Reading a minibinder's interface with a histidine kinase

The target is a histidine kinase from Eubacteriales, or possibly a single domain of it.

Target sequence: MREDKSMLETLEQWGCETEKTMERFLDDKEFYQECYDLFIGGEGLEHLKCELDEGRITDAFVNAHGMKGTASNLGLVPIANILSKIVEPLRAGKTDGVMEQYDQLCEIWKKYATLCKNN

The binder is a minibinder of 93 residues.

Starting sequence: MREEKEEFASDDRELFKLVLTYFARRSGPISSFSRRMLDAFESGKLSREVLEEFMEELLGMIRRAEEKGDPRAAARLKILAFALEGFMEELEQ

Modelled complex:
């Protein structure tokens, strides 16, 4: 318990919003951790890649837009910012530069996965 | 302008889905309840009447959790209720 520097302290150091986020989760750190693990440990990133590779722009937009909303609710500001750069081209039906942003998203995702309980 | 306002308000939909996903992975009545609601998202069958019935069932679960003296369960269900309320307000716009 004591040796793992606070997850929230780490997220703050990474630029995340933790104060308003924990108010939203009624200061239930254990519940927050479980929701965090559902998002970061889920399959959204892999599904987004499949949608992009198959040229399913509308599906990719819906997926990326939902991922951005979830990231915002969890206070994961750096992830939400990258997702915004994916969402906006897809909203316009464009894919130029999206894969570069997706690659950046994958890199930051690996970093955030280290905070999952079962990493 | 108006799209910016709606974009700021749309987070309640995703919070509701996230917390439903948490509960769907548990066992018992809350799991069945949450799966039905997630199915309604997928099918596009989300009328105000459906969401109001859903809220009534959820409030009942909160009351039962409080009566059993399980304040952690009650609090987590209240987060779901807050998110549902926010989502219902978004649909009115």

The site on the target is mostly helical. It includes a hydrophobic patch formed by F25, L26 and F31, with the acidic D28, E30 and E34 alongside, and continues across C35, L38, T70 and L74 to G66, G69 and N73. The binder meets it mainly with helices 1 and 4.

All structures and outcomes here are computed, not measured in a laboratory. Every mutation is in the binder, and each design is built from and compared with the incumbent, the best design so far.

Q: Would E14D be a gain or a loss for binding to the target?

A: A predicted loss. On helix 1, both glutamate and the shorter aspartate lie against target G66 and G69, and binder R26 even gains a salt bridge to target E34. These contacts do not explain the decline. The starting design remains the incumbent.

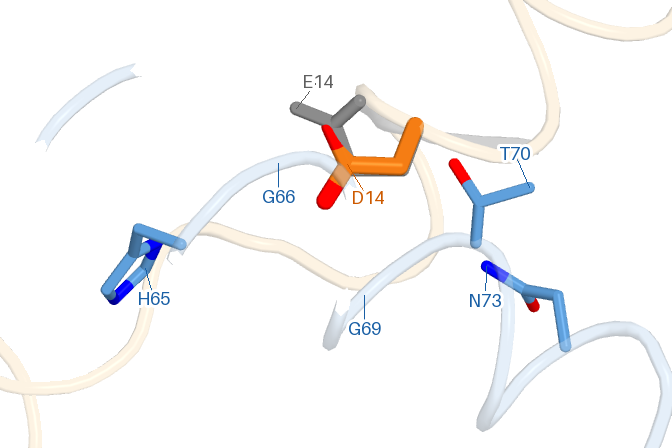
E14D near target G66 and G69, with the old side chain in gray, the new one in orange and target residues in blue. Throughout, dashed lines are the polar contacts of just the one model drawn; the description keeps to bonds found in a majority of the models.

Q: How does R25H look for binding?

A: Poor; predicted binding deteriorates. Binder R25, on helix 1, rests against target L38, which histidine only grazes. Arginine's long, flexible chain probably covers the leucine better than a compact ring can. The incumbent keeps R25.

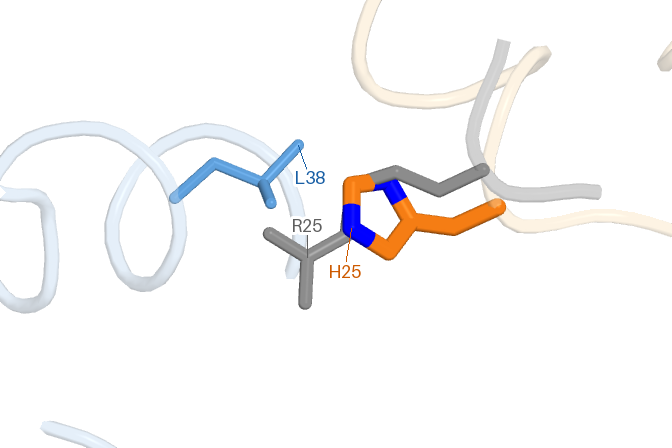
R25H beside target L38.

Q: Briefly: A75N and binding?

A: It improves it, in the prediction. On helix 4, alanine hardly reaches L26 in a target loop, whereas asparagine settles against it. A modestly larger side chain seems to fill a gap here. The A75N design becomes the incumbent.

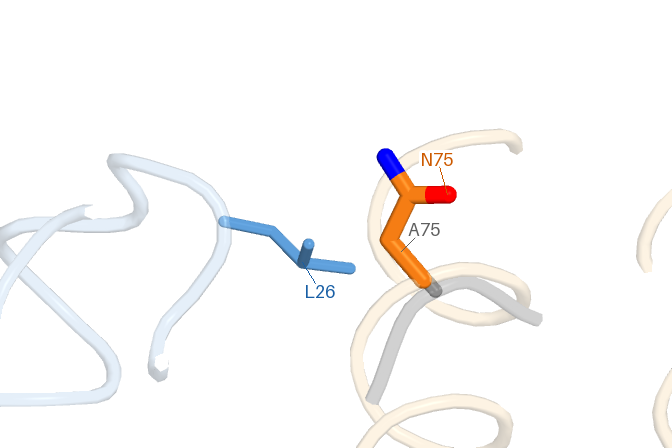
A75N beside target L26.

Q: Does the Y22L variant represent an improvement in binding to the target?

A: No, a large predicted regression. Binder Y22, on helix 1, lies against target F31 and E34. Leucine keeps both and adds L38, while binder F23 reaches target F31 and binder R26 and R76 form salt bridges with target E34. The added contacts do not compensate, perhaps because an aromatic ring suits F31 better. Y22 stays.

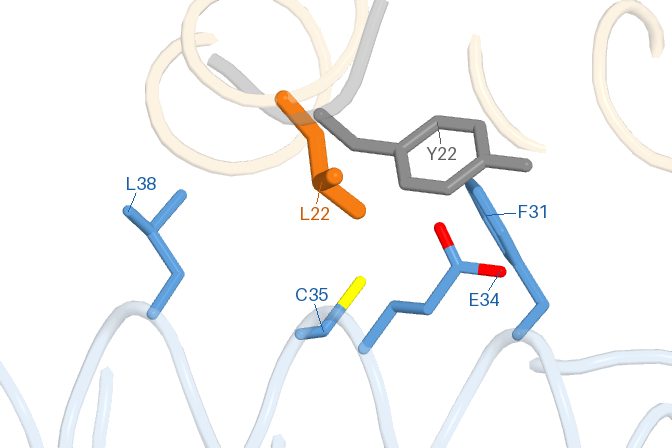
Y22L among target F31, E34, C35 and L38.

Q: Would L15Q hurt how this binder sticks to the target?

A: No, it is predicted to have no real effect. On helix 1, leucine touches target R24 and N73, and glutamine retains only N73. Meanwhile, binder F8 meets target V77 and binder R26 pairs with target E34, which may offset the loss. The mutation is not carried forward.

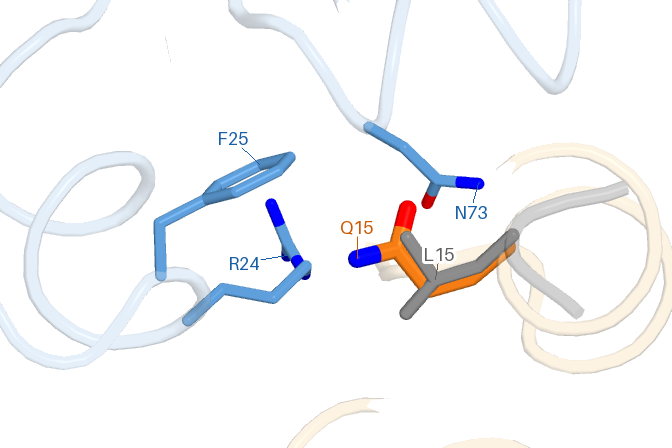
L15Q near target R24, F25 and N73.

Q: How is the thermodynamic favourability of binding affected by E14G?

A: It is predicted to go down. Binder E14 covers target G66 and G69, but glycine gives up both and merely brushes T70. Since the target's glycines have no side chains, the binder probably has to supply one to close the space. The incumbent stands.

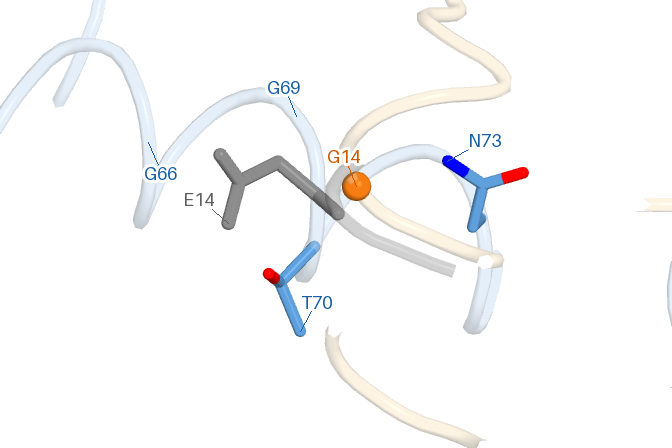
E14G opposite target G66, G69 and T70.

Q: Would E7D+L18Y be a gain or a loss for binding to the target?

A: A large predicted loss, with no reliable bound arrangement. In the incumbent, loop residue E7 only skims target H65 and R91, while L18 on helix 1 nestles among target C35, T70 and L74. A bulky, hydroxyl-tipped ring may not fit there, although the effects of the two mutations cannot be separated. Neither is kept.

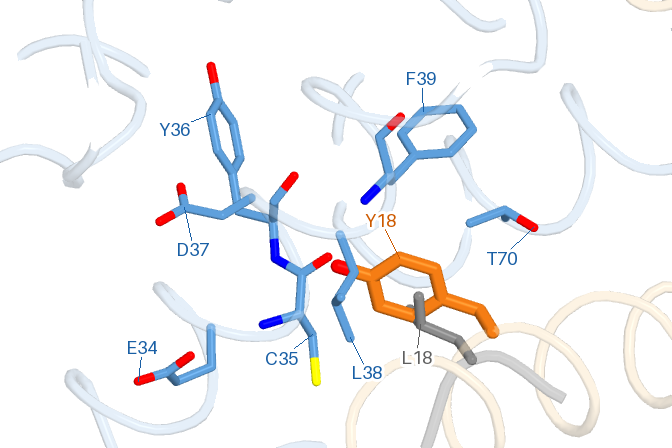
L18Y laid onto the incumbent's pose, near target C35, L38, F39 and T70.

Q: How does E14Q+T21E look for binding?

A: Unremarkable, with predicted binding about the same. Glutamine keeps glutamate's contacts with target G66 and G69, which hints that position 14 need not be charged. Further along helix 1, T21 sits against target L38, which the new glutamate scarcely touches. Opposing effects could be cancelling out. The incumbent is unchanged.

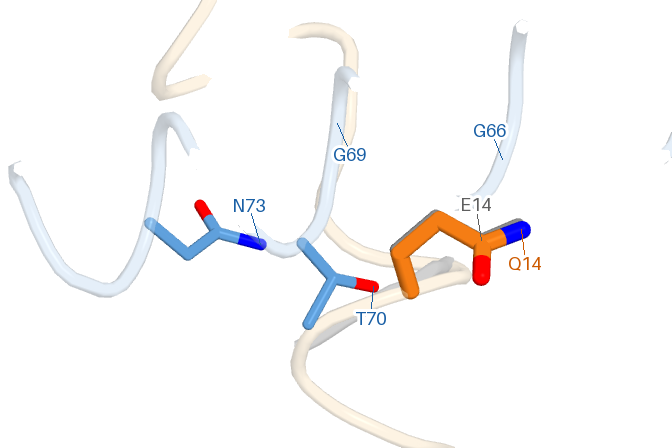
E14Q opposite target G66 and G69.

Q: Briefly: L18Q+R72H and binding?

A: The pair is predicted to impair it severely, and the binder cannot be placed with confidence. L18Q puts a polar amide where leucine meets target C35, T70 and L74. R72H, on helix 4, replaces the salt-bridge partner of target E30 with a shorter, mostly neutral residue. Either could be responsible, and both are dropped.

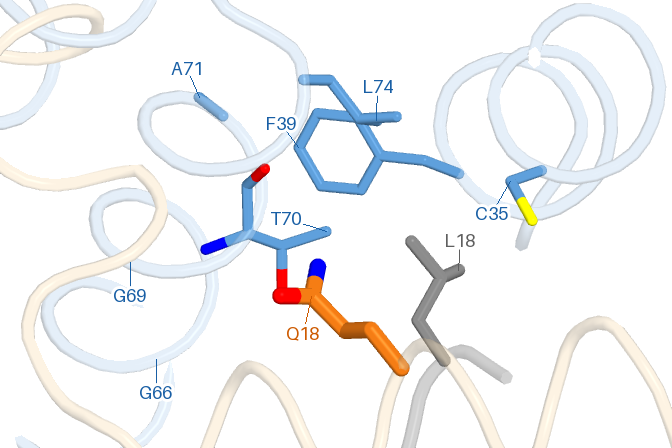
L18Q laid onto the incumbent's pose, near target C35, T70 and L74.

Q: Does the E7W variant represent an improvement in binding to the target?

A: No; modelled binding is neither clearly better nor worse. Glutamate's glancing contacts with target H65 and R91 give way to tryptophan resting on target A80. This loop position appears to contribute little even with a large hydrophobic group, and E7 stays.

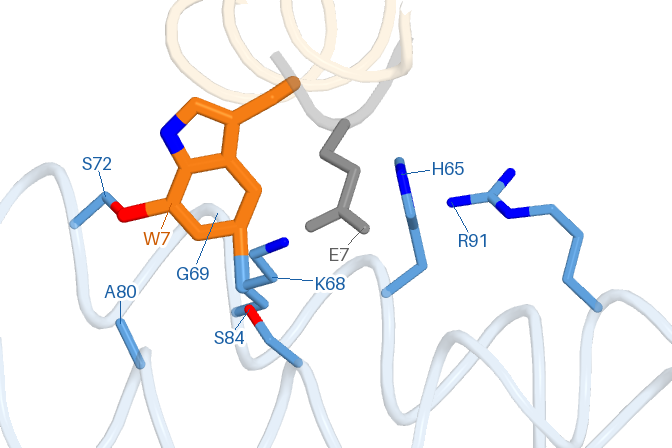
E7W with target H65, A80 and R91.

Q: Would L15I+R76Q hurt how this binder sticks to the target?

A: Yes, it is predicted to hurt badly, leaving no trustworthy complex. Binder L15 normally touches target R24 and N73, while R76 on helix 4 forms salt bridges with target D28 and E30 and leans on F31. Neutral glutamine cannot replace those charge pairs, a plausible cause, though isoleucine's branching near the backbone may also matter. The incumbent holds.

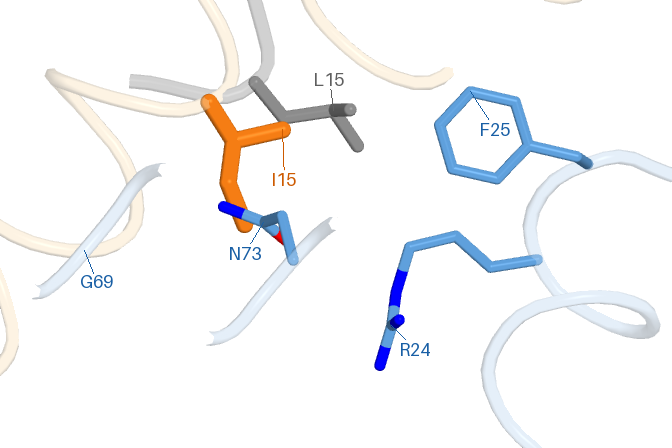
L15I laid onto the incumbent's pose, near target R24 and N73.

Q: How is the thermodynamic favourability of binding affected by N75Y?

A: It is computed to fall sharply. Binder N75 fits against target L26, but with tyrosine no dependable binding position emerges. Taken with the alanine comparison, this suggests room for a medium side chain but not a large ring. N75 stays.

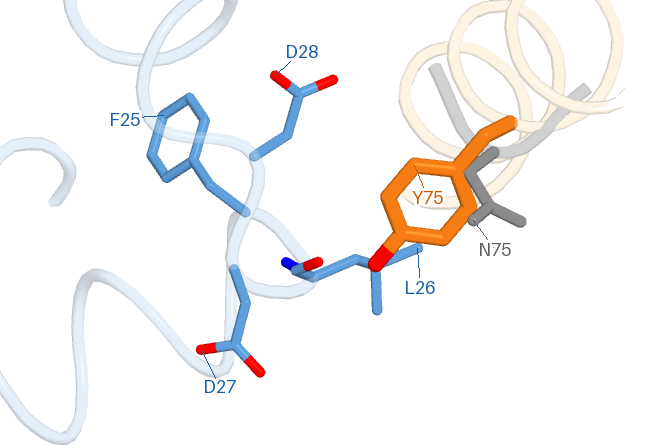
N75Y laid onto the incumbent's pose, near target F25, L26, D27 and D28.

Q: Would I79Y be a gain or a loss for binding to the target?

A: A large loss is predicted. On helix 4, I79 engages the target's F25, L26 and F31 patch. Tyrosine trades L26 for target R24, and binder L15 loses its own contact with R24. The larger ring seems to fit the patch poorly and disturb nearby packing, so the incumbent remains.

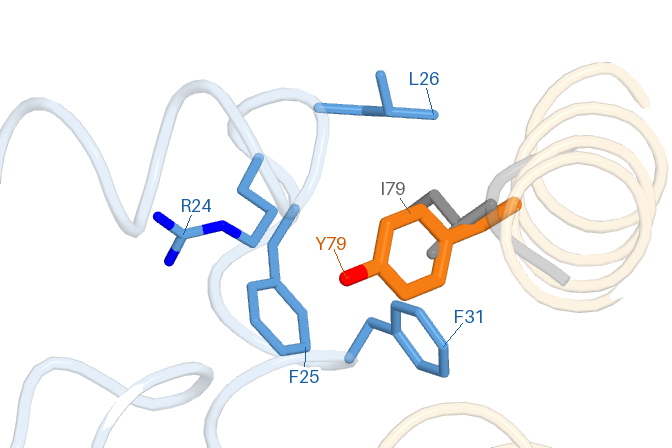
I79Y among target R24, F25, L26 and F31.

Q: How does E14S+R76I look for binding?

A: Very poor; predicted binding deteriorates greatly, and the complex becomes uncertain. Serine offers less than glutamate to cover target G66 and G69. Isoleucine might still touch target F31, but cannot make arginine's salt bridges to D28 and E30. Both mutations may contribute, and neither is retained.

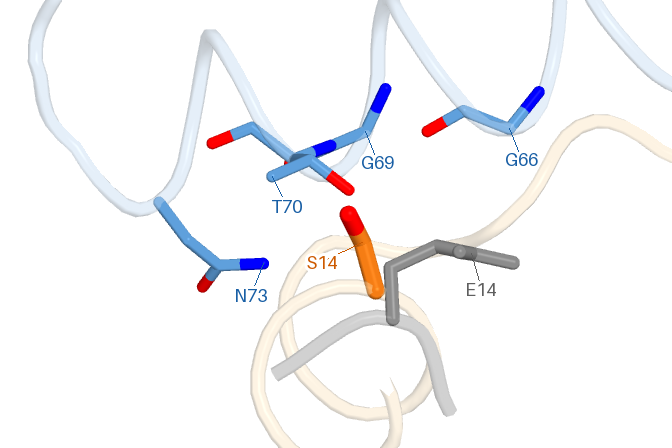
E14S laid onto the incumbent's pose, opposite target G66 and G69.

Q: Briefly: R72K and binding?

A: Essentially no predicted effect. Lysine makes the same salt bridge to target E30 as arginine, so a positive charge on a long side chain seems sufficient here. The incumbent keeps R72.

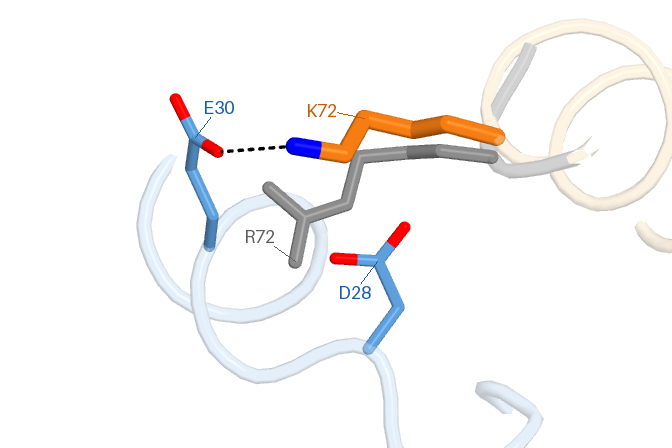
R72K near target D28 and E30.

Q: Does the R76E+I79Y variant represent an improvement in binding to the target?

A: No, a severe predicted regression, without a credible bound structure. I79Y alone already fares badly at the target's F25, L26 and F31 patch. R76E also turns the positive partner of target D28 and E30 into a negative one. Repulsion is likely, but this design cannot show how much it adds. Both are discarded.

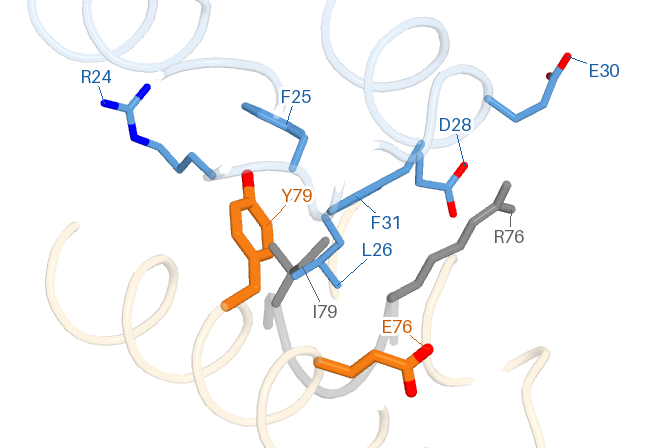
R76E+I79Y with target F25, L26, D28, E30 and F31.

Q: Would E14D+R26N hurt how this binder sticks to the target?

A: No, it is actually predicted to help. Aspartate keeps the contacts with target G66 and G69, while binder loop position 26 has no lasting contact as either arginine or asparagine, so the contacts leave the gain unexplained. E14D alone is a loss in the starting design, which points to R26N or to a combined effect, possibly involving N75. This design becomes the incumbent, with both mutations added to A75N.

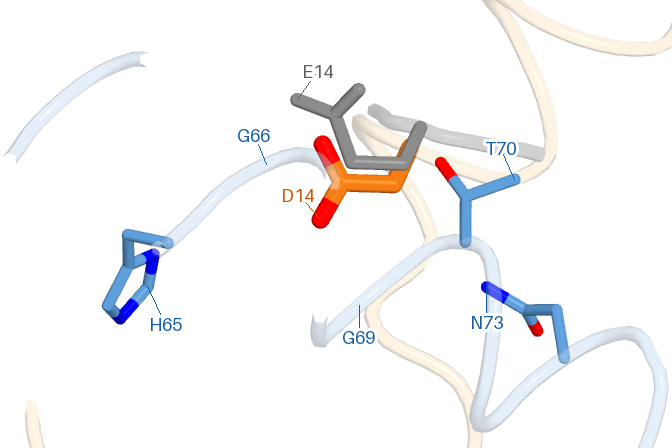
E14D near target G66, G69 and T70.

Q: How is the thermodynamic favourability of binding affected by I79V+F87Y?

A: It is largely unaffected in the prediction. Valine preserves isoleucine's contacts with target F25, L26 and F31, suggesting that a smaller branched hydrophobic residue also suits the patch. Position 87, also on helix 4, makes no consistent contact before or after. Neither mutation is adopted.

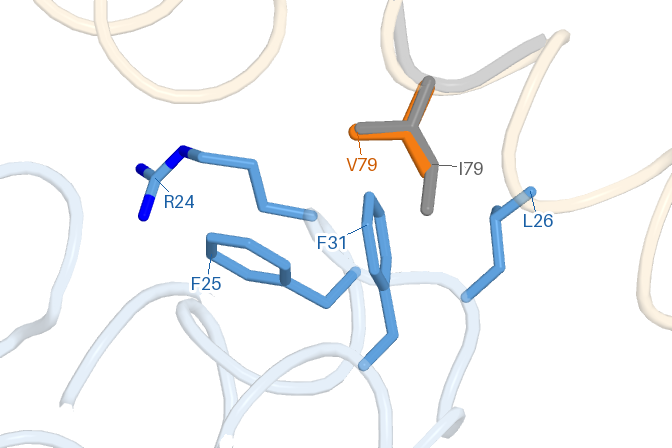
I79V among target F25, L26 and F31.

Q: Would D14T+L18F be a gain or a loss for binding to the target?

A: A large computed loss. Position 14 shifts from target G66 and G69 to G69 and T70. Phenylalanine keeps target C35 and T70 but exchanges L74 for L38 and F39. Binder Y22 gains a hydrogen bond and R76 a salt bridge to target E34, yet binder V19, T21 and N75 lose target F31, L38 and L26, respectively. The larger ring may push the interface out of register, though D14T could share the blame. Neither is kept.

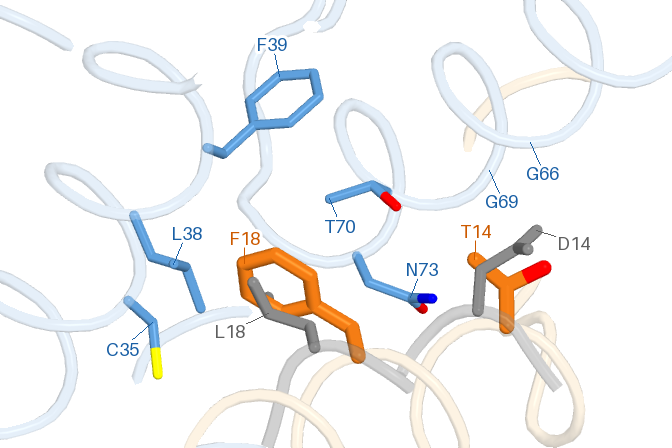
D14T+L18F with target C35, L38, F39, G66, G69 and T70.

The best design overall is A75N+E14D+R26N. It is predicted to bind far better than the starting design, and its interface is modelled with confidence.

Final sequence: MREEKEEFASDDRDLFKLVLTYFARNSGPISSFSRRMLDAFESGKLSREVLEEFMEELLGMIRRAEEKGDPRAANRLKILAFALEGFMEELEQ

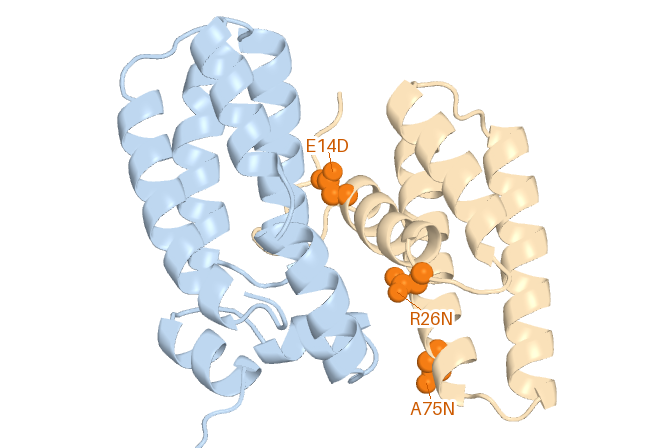
The whole final complex, with the target in pale blue, the binder in pale orange and the side chains from E14D, R26N and A75N as orange spheres.

For this target, the predictions favour closely fitted hydrophobic packing with positive charge beside it. On binder helix 1, that means leucine at 18 against target C35, T70 and L74, tyrosine at 22 against F31 and E34, and the long arginine at 25 against L38. Binder position 14 appears to need a side chain that covers target G66 and G69, with aspartate favoured only in the design that also carries N26 and N75.

On binder helix 4, they favour a branched aliphatic residue at 79 for target F25, L26 and F31, and the medium-sized asparagine at 75 for L26. The target's acids are matched by arginine or lysine at 72 for E30 and arginine at 76 for D28 and E30. Binder positions 7 and 15 look more tolerant.

The predictions argue against tyrosine at binder position 75 or 79, leucine at 22, histidine at 25 and glycine at 14. They also disfavour aromatic or polar replacements at 18 and loss of the positive charge at 76, although that evidence comes only from paired mutations.